# Designing a helical minibinder against a Chloroflexota HEPN domain

A helical surface that mixes small nonpolar side chains with acids and bases poses two problems at once. A binder must fit against the nonpolar parts, and it must compensate any charged group that it deprives of water. The target here, a HEPN domain-containing protein from Chloroflexota, presents such a site.

Target sequence: MYLDHVRQSLESAASNIENDFYATSINRSYYAIFYAASVLLLTKDISRSKHGGVIAAFRQHFVKPGLIETEYSDIYGDVMEARVDSDYDMTFDADPTTAAERLVDARRFVERVIQYLQESEWL

Starting minibinder, 81 residues: MSEEEKERLRKKYGHDFRLFGFILDYFAERKDEESKKLYEEVEELREEAAEALKKVVDDEEARRKFDEITRKLLKIIAKHV

A model of the two together, with the target as the first chain:
């Protein structure tokens, strides 16, 4: 169930901030967005297995036609880049402020997806 | 202290201070009573952080106080965001 994974990812992101695991928190925030975007794609019978495929399909099918505002395309990109930096850039030092900002970003993205699903009567 | 170190402190604390406004915006856009109470709590923390911020370059105790206030904000975020 993708929506349960969204909730669990947000809870994990918050818990990891509390325990000083800021890079892990950013990773969890990213997965909340990834799962939420995957739910949107399923409303159009679209499924993607790769991270780049999900964000690309989200942008093509929801942002470009104006169903979801460009702000959320920017949020997705920003959190995805923060996750890449925390995983691969050995000089990147995840800080609590950045982790908290990415959690708020992820919460806003998830809430927009839920709003869309409610307005479209999928929920 | 060097001008380079003073600039480092300004950047660090300026960066951390922006979080208070960011979180205030998050709670302000919500309609429930809990978020309204949290907005007021965070605004009090922001005011305390703003006072400490005036002295962070020159006063180590102001830096410790600012960091303590920021930790309180992180706990609110972890619990309520």
């Amino acid at each position: 169930m993708y929506l349960d994974h969204v909730r669990q990812s947000l809870e994990s992101a918050a818990s990891n901030i509390e325990n000083d695991f800021y890079a892990t928190s950013i990773n969890r925030s990213y997965y909340a967005i990834f799962y939420a975007a995957s739910v949107l794609l399923l409303t159009k019978d679209i499924s993607r297995s790769k991270h780049g495929g999900v964000i690309a399909a989200f942008r093509q099918h929801f942002v470009k036609p104006g169903l979801i505002e460009t702000e959320y395309s920017d949020i997705y990109g920003d959190v995805m880049e923060a996750r890449v930096d925390s995983d691969y850039d050995m000089t990147f030092d995840a800080d609590p402020t950045t982790a908290a900002e990415r959690l708020v970003d992820a919460r806003r993205f998830v809430e927009r997806v839920i709003q869309y699903l409610q307005e479209s009567e999928w929920l | 202290m060097s001008e380079e170190e003073k600039e480092r402190l300004r950047k660090k604390y300026g960066h951390d201070f922006r979080l208070f406004g960011f979180i205030l915006d998050y709670f302000a856009e919500r309609k429930d009573e809990e978020s309204k109470k949290l907005y007021e709590e965070v605004e009090e923390l922001r005011e305390e952080a703003a006072e400490a911020l005036k002295k962070v370059v020159d006063d180590e105790e102001a830096r410790r106080k600012f960091d303590e206030i920021t930790r309180k904000l992180l706990k609110i975020i972890a619990k309520h965001v």

The binder's first helix lies along the target's helix from T97 to E111, while its third helix and tail reach target P96, A100 and V104. Each step mutates the parent, the best binder so far. All structures and binding effects described here come from computation, and none has been measured.

## Step 1: F22K

F22K ranks far better than the starting design. The phenylalanine in the first helix lies against target E101 and V104. Lysine keeps both contacts and adds salt bridges to target E101 and D105, despite the like charge of target R102 nearby. Its hydrocarbon stem and charged tip plausibly suit a place where nonpolar surface borders acids. Binder D16, L19 and I23 gain packing, while H15 loses its hold on target D95 and T97. F22K is carried forward.

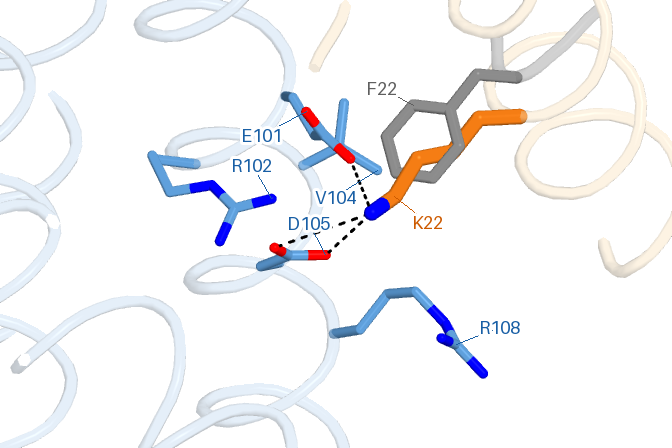
F22K beside target E101, R102, V104, D105 and R108, with the old side chain gray, the new one orange and the target's residues blue. These views use one predicted model apiece and draw its polar contacts as dashes; some don't hold up in repeat predictions, and the text doesn't count them.

## Step 2: D16G

D16G ranks far worse, leaving no reliably modelled complex. The first-helix aspartate touches and hydrogen-bonds to target T97, although it sits near the like-charged target D95. Glycine removes that bond and may also loosen the helix.

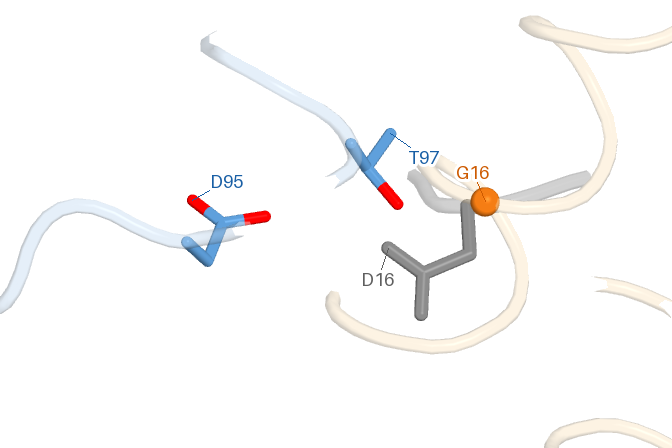
D16G with target D95 and T97.

## Step 3: V81W

V81W is predicted to weaken binding greatly, and the binder's placement becomes uncertain. The terminal valine rests on target V104 and R107, and its backbone hydrogen-bonds to that arginine. An indole is probably too large for this position.

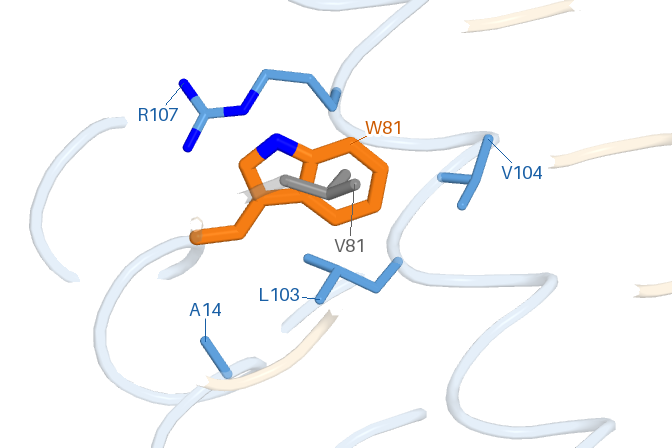
V81W, laid onto the parent's pose, with target A14, L103, V104 and R107.

## Step 4: D16R/L19F

D16R/L19F is far inferior by the score and yields no dependable pose. Arginine replaces the aspartate bonded to target T97, and a rigid ring replaces the leucine fitted against target T97, A100 and E101. Either change could be responsible.

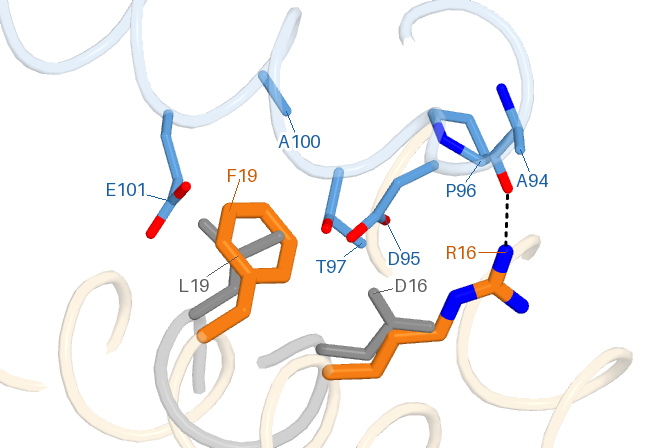
D16R/L19F with target A94, D95, P96, T97, A100 and E101.

## Step 5: R30F/L74A

R30F/L74A ranks far below the parent. In the loop after the first helix, phenylalanine gives up the arginine's salt bridge to target E111 and finds no lasting partner. In the third helix, alanine still touches target P96, though with less surface to offer. Contacts also shift elsewhere, with binder K22 leaving target V104 and binder Y26 leaving target R107, so the cause cannot be assigned.

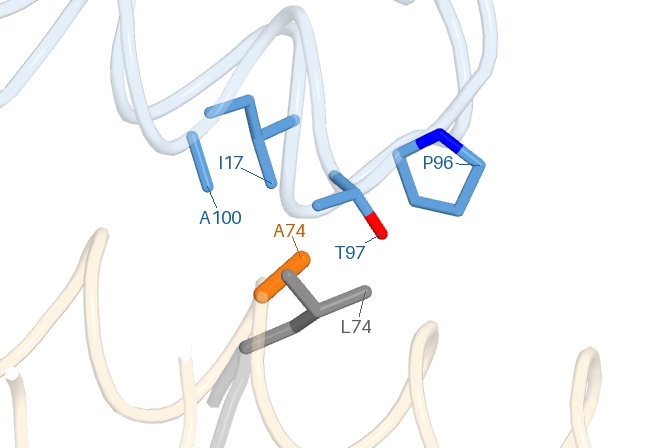
L74A with target I17, P96, T97 and A100.

## Step 6: R30H

R30H is predicted to strengthen binding. The salt bridge to target E111 becomes a hydrogen bond, and binder Y26 now also packs against that glutamate. A compact polar side chain may satisfy the acid while leaving room for the tyrosine. This variant becomes the parent.

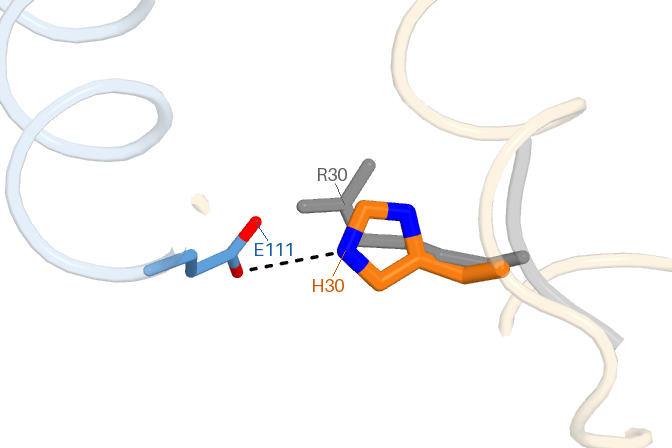
R30H with target E111.

## Step 7: K22L

K22L ranks far worse. Leucine preserves the packing against target E101 and V104 but forfeits the salt bridges to E101 and D105. Nonpolar contact alone appears insufficient beside these acids.

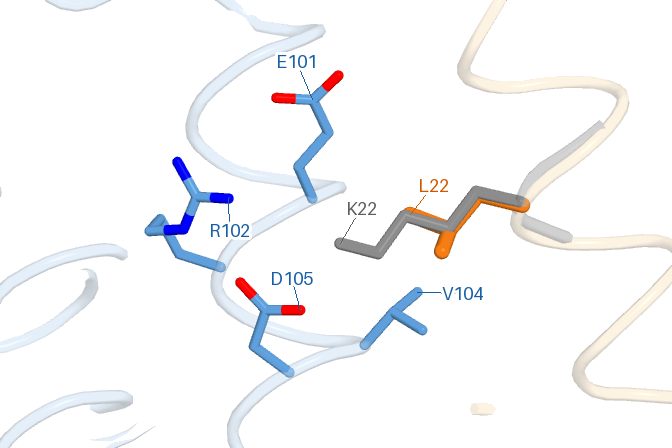
K22L with target E101, R102, V104 and D105.

## Step 8: H15Q

H15Q is inferior by the score. The first-helix histidine only grazes target D95, T97, T98 and E101, and glutamine makes no persistent contact. Even a light touch on this polar patch may contribute.

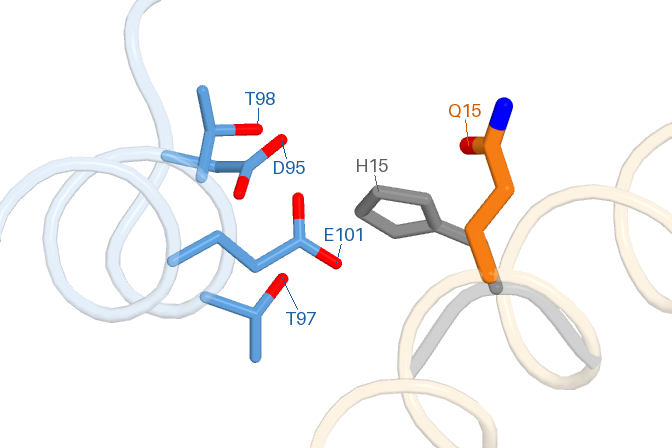
H15Q with target D95, T97, T98 and E101.

## Step 9: H30Y

H30Y greatly weakens predicted binding. Tyrosine still hydrogen-bonds to target E111, but binder Y26 no longer packs against that residue, and binder L19 loses target A100. The longer side chain may keep its bond at the expense of the surrounding fit.

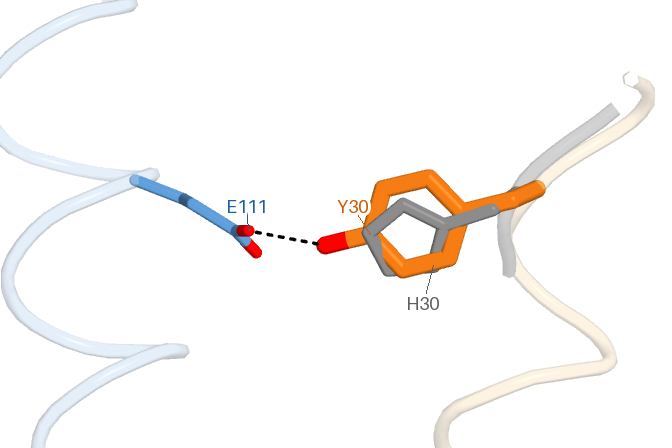
H30Y with target E111.

## Step 10: L74W/I77W

L74W/I77W ranks far worse, with no convincing arrangement of the two proteins. In the parent, these third-helix residues meet target P96 and A100, respectively. Two indoles probably overfill the space, although neither is tested alone.

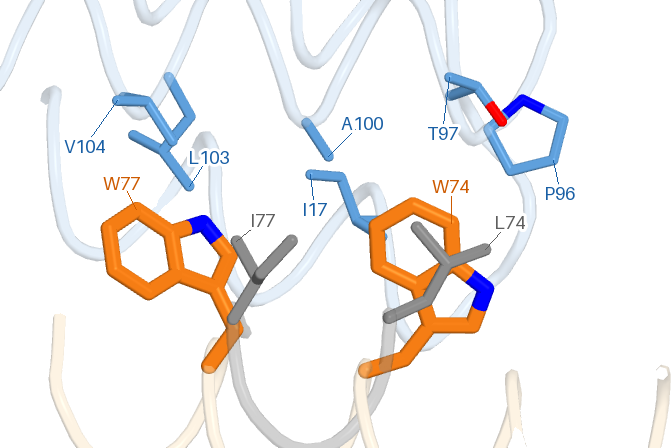
L74W/I77W with target I17, P96, T97, A100, L103 and V104.

## Step 11: K22Y/A78N

By the score, K22Y/A78N is far inferior. Tyrosine packs against target E101, V104 and D105, but offers only a neutral hydrogen bond to D105 in place of two salt bridges. In the third helix, asparagine merely brushes target A14, I17 and E18, whereas alanine rests on E18. Binder I77 also loses target A100. The missing charge is a likely contributor, though its effect is not isolated.

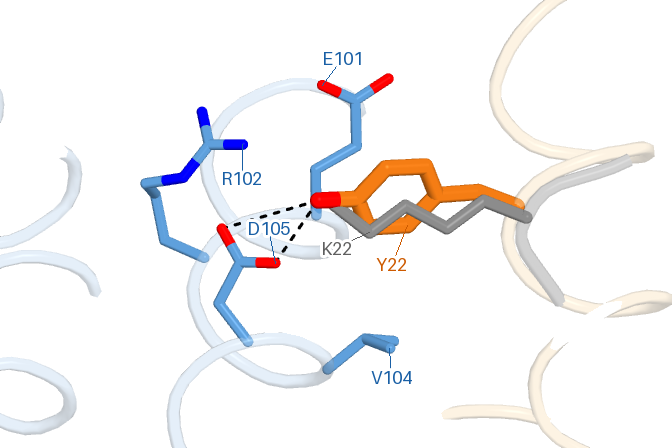
K22Y with target E101, R102, V104 and D105.

## Step 12: E29Y/A78V

E29Y/A78V ranks about level with the parent, which stays. Tyrosine abandons the first-helix glutamate's salt bridge to target R108 and only skims target Q115. Valine extends the contact at position 78 from target E18 to A14 and I17 as well. A loss and a gain may cancel, or both may be small.

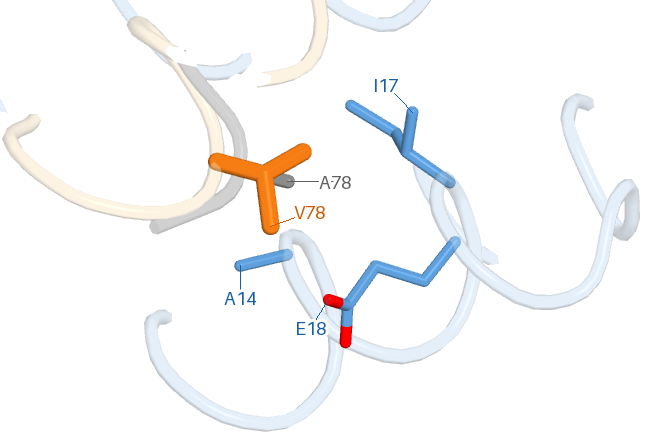
A78V with target A14, I17 and E18.

## Step 13: K22M

K22M is predicted to weaken binding. Methionine resembles the flexible stem of lysine and keeps the contacts with target E101 and V104, but it forms no salt bridges. Its smaller penalty than leucine's suggests that shape matters alongside charge.

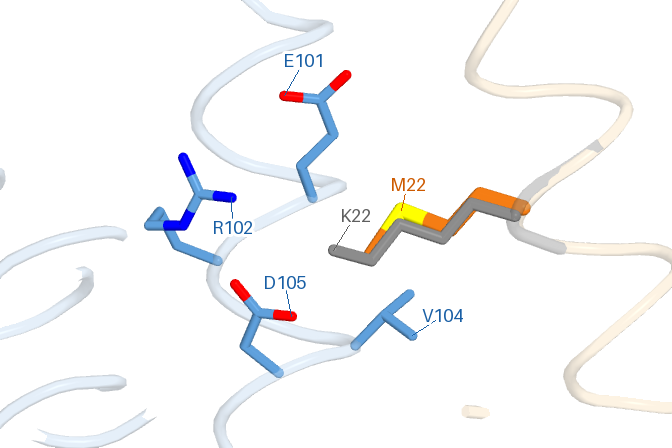
K22M with target E101, R102, V104 and D105.

## Step 14: H15K/A78V

H15K/A78V is superior by the score. Lysine turns the histidine's glancing contacts into a salt bridge with target D95 and hydrogen bonds to target T97 and T98. Valine again covers target A14, I17 and E18. Both fits make chemical sense, but neither mutation is tested alone, so the gain belongs to the pair. Both are carried forward.

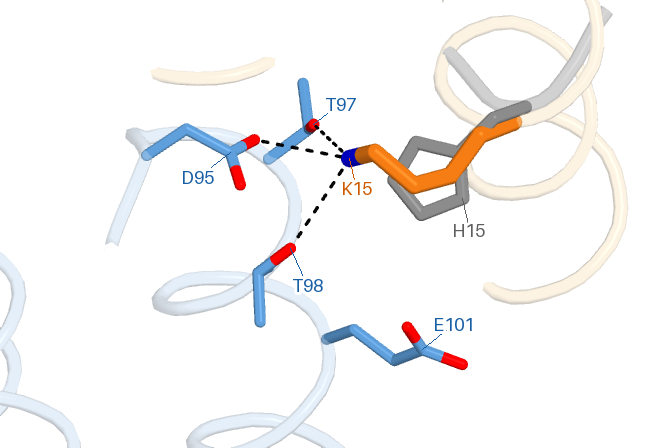
H15K with target D95, T97, T98 and E101.

## Step 15: K22A/I23V

K22A/I23V ranks worse. Alanine loses the salt bridges to target E101 and D105, and both shortened side chains now scarcely reach target V104, on which their predecessors pack. Charge and nonpolar contact are removed together, and either loss could matter.

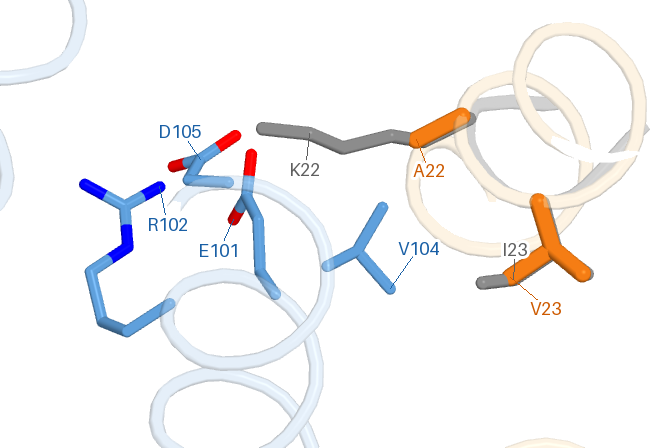
K22A/I23V with target E101, R102, V104 and D105.

## Step 16: E29I/H30Y

Predicted binding weakens with E29I/H30Y. Isoleucine touches target R108 but cannot pair with its charge as glutamate does. Tyrosine packs against and hydrogen-bonds to target E111, while binder Y26 again loses its packing there. This echoes step 9, though the penalty is smaller and two mutations are involved.

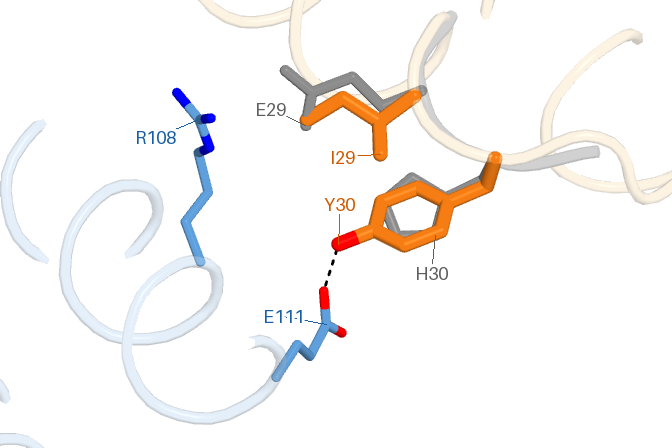
E29I/H30Y with target R108 and E111.

## Step 17: D16T/R18Y

D16T/R18Y ranks far worse, and the binder adopts a different pose. Position 16 leaves target T97, with threonine instead bonding to the backbone of target W122 and touching target L123. The first-helix R18 has no stable target partner, and its replacement only grazes target D45 and W122. The new contacts apparently do not compensate for the original interface.

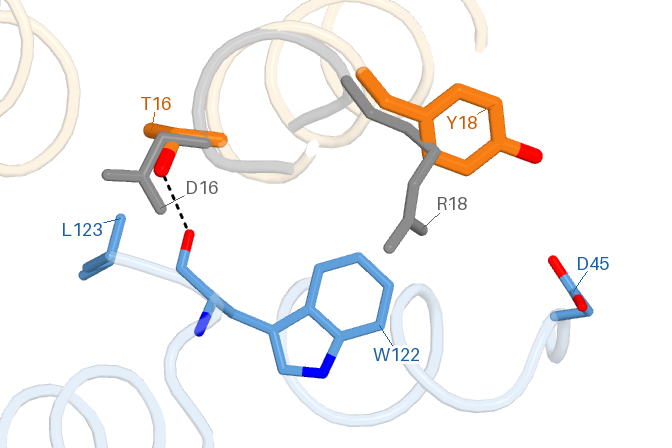
D16T/R18Y with target D45, W122 and L123, the old binder laid onto the new pose.

## Step 18: L74V/V78I

L74V/V78I leaves the ranking essentially unchanged, and the parent is retained. Position 74 moves its contact from target P96 to A100, isoleucine keeps the valine's contacts with target A14, I17 and E18, and binder I77 gains target V104. This face seems to tolerate modest exchanges among aliphatic residues.

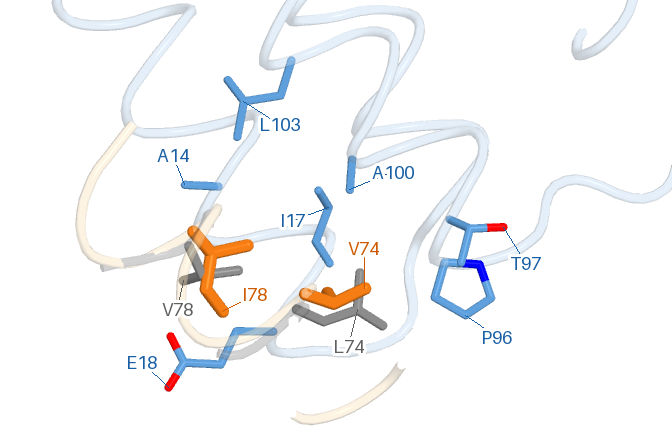
L74V/V78I with target A14, I17, E18, P96, T97, A100 and L103.

## Step 19: T70H/I77V

T70H/I77V ranks better. In the third helix, histidine hydrogen-bonds to target T97, which threonine hardly reaches, and the smaller valine still packs against target A100. Binder K15 trades its hydrogen bond to target T97 for packing, binder D16 loses its packing there, and binder K22 loses its salt bridge to target E101. The new hydrogen bond may help, but the two mutations cannot be separated. Both are kept.

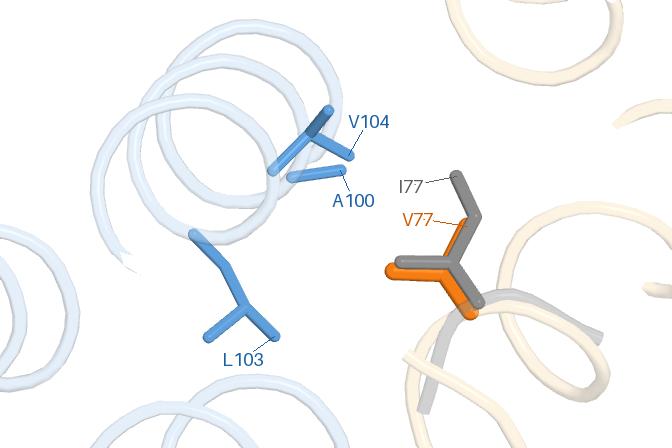
I77V with target A100, L103 and V104.

## The final design

The best design carries H15K/F22K/R30H/T70H/I77V/A78V. It ranks far above the start, and its interface is predicted with confidence.

Final sequence: MSEEEKERLRKKYGKDFRLFGKILDYFAEHKDEESKKLYEEVEELREEAAEALKKVVDDEEARRKFDEIHRKLLKIVVKHV

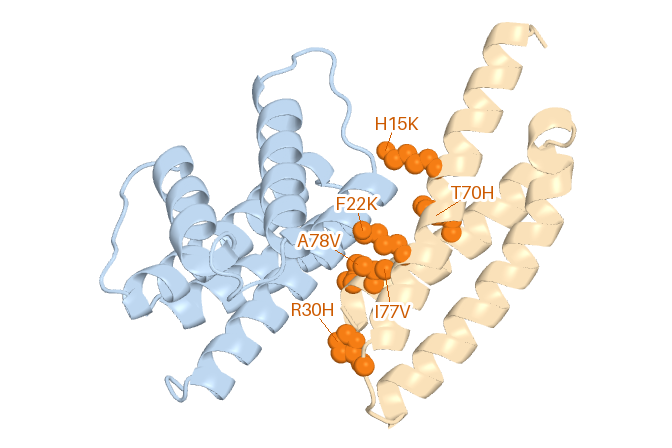
The final complex, with the target pale blue, the binder pale orange and the side chains that differ from the start as orange spheres.

## What this target wants from a binder

The predictions favor polar partners along the target's charged surface. Lysine at binder position 22, which packs on target V104 and pairs with D105, has the strongest support. Histidine at 30 suits target E111 and accommodates binder Y26. Binder K15 pairs with target D95, and binder D16 and H70 hydrogen-bond to target T97, although K15 and H70 are supported only as halves of double mutations. Binder E29 pairs with target R108, but its importance is less certain.

For the nonpolar contacts, the predictions favor modest aliphatic side chains: binder L19 and V77 against target A100, L74 against target P96, V78 against target A14 and I17, and V81 against target V104 and R107. They disfavor an uncharged residue at 22, glutamine at 15, tyrosine at 30 and tryptophan at 81 or at 74 and 77 together. Every variant that replaces binder D16 also ranks far worse, so that aspartate is best retained despite the acid beside it.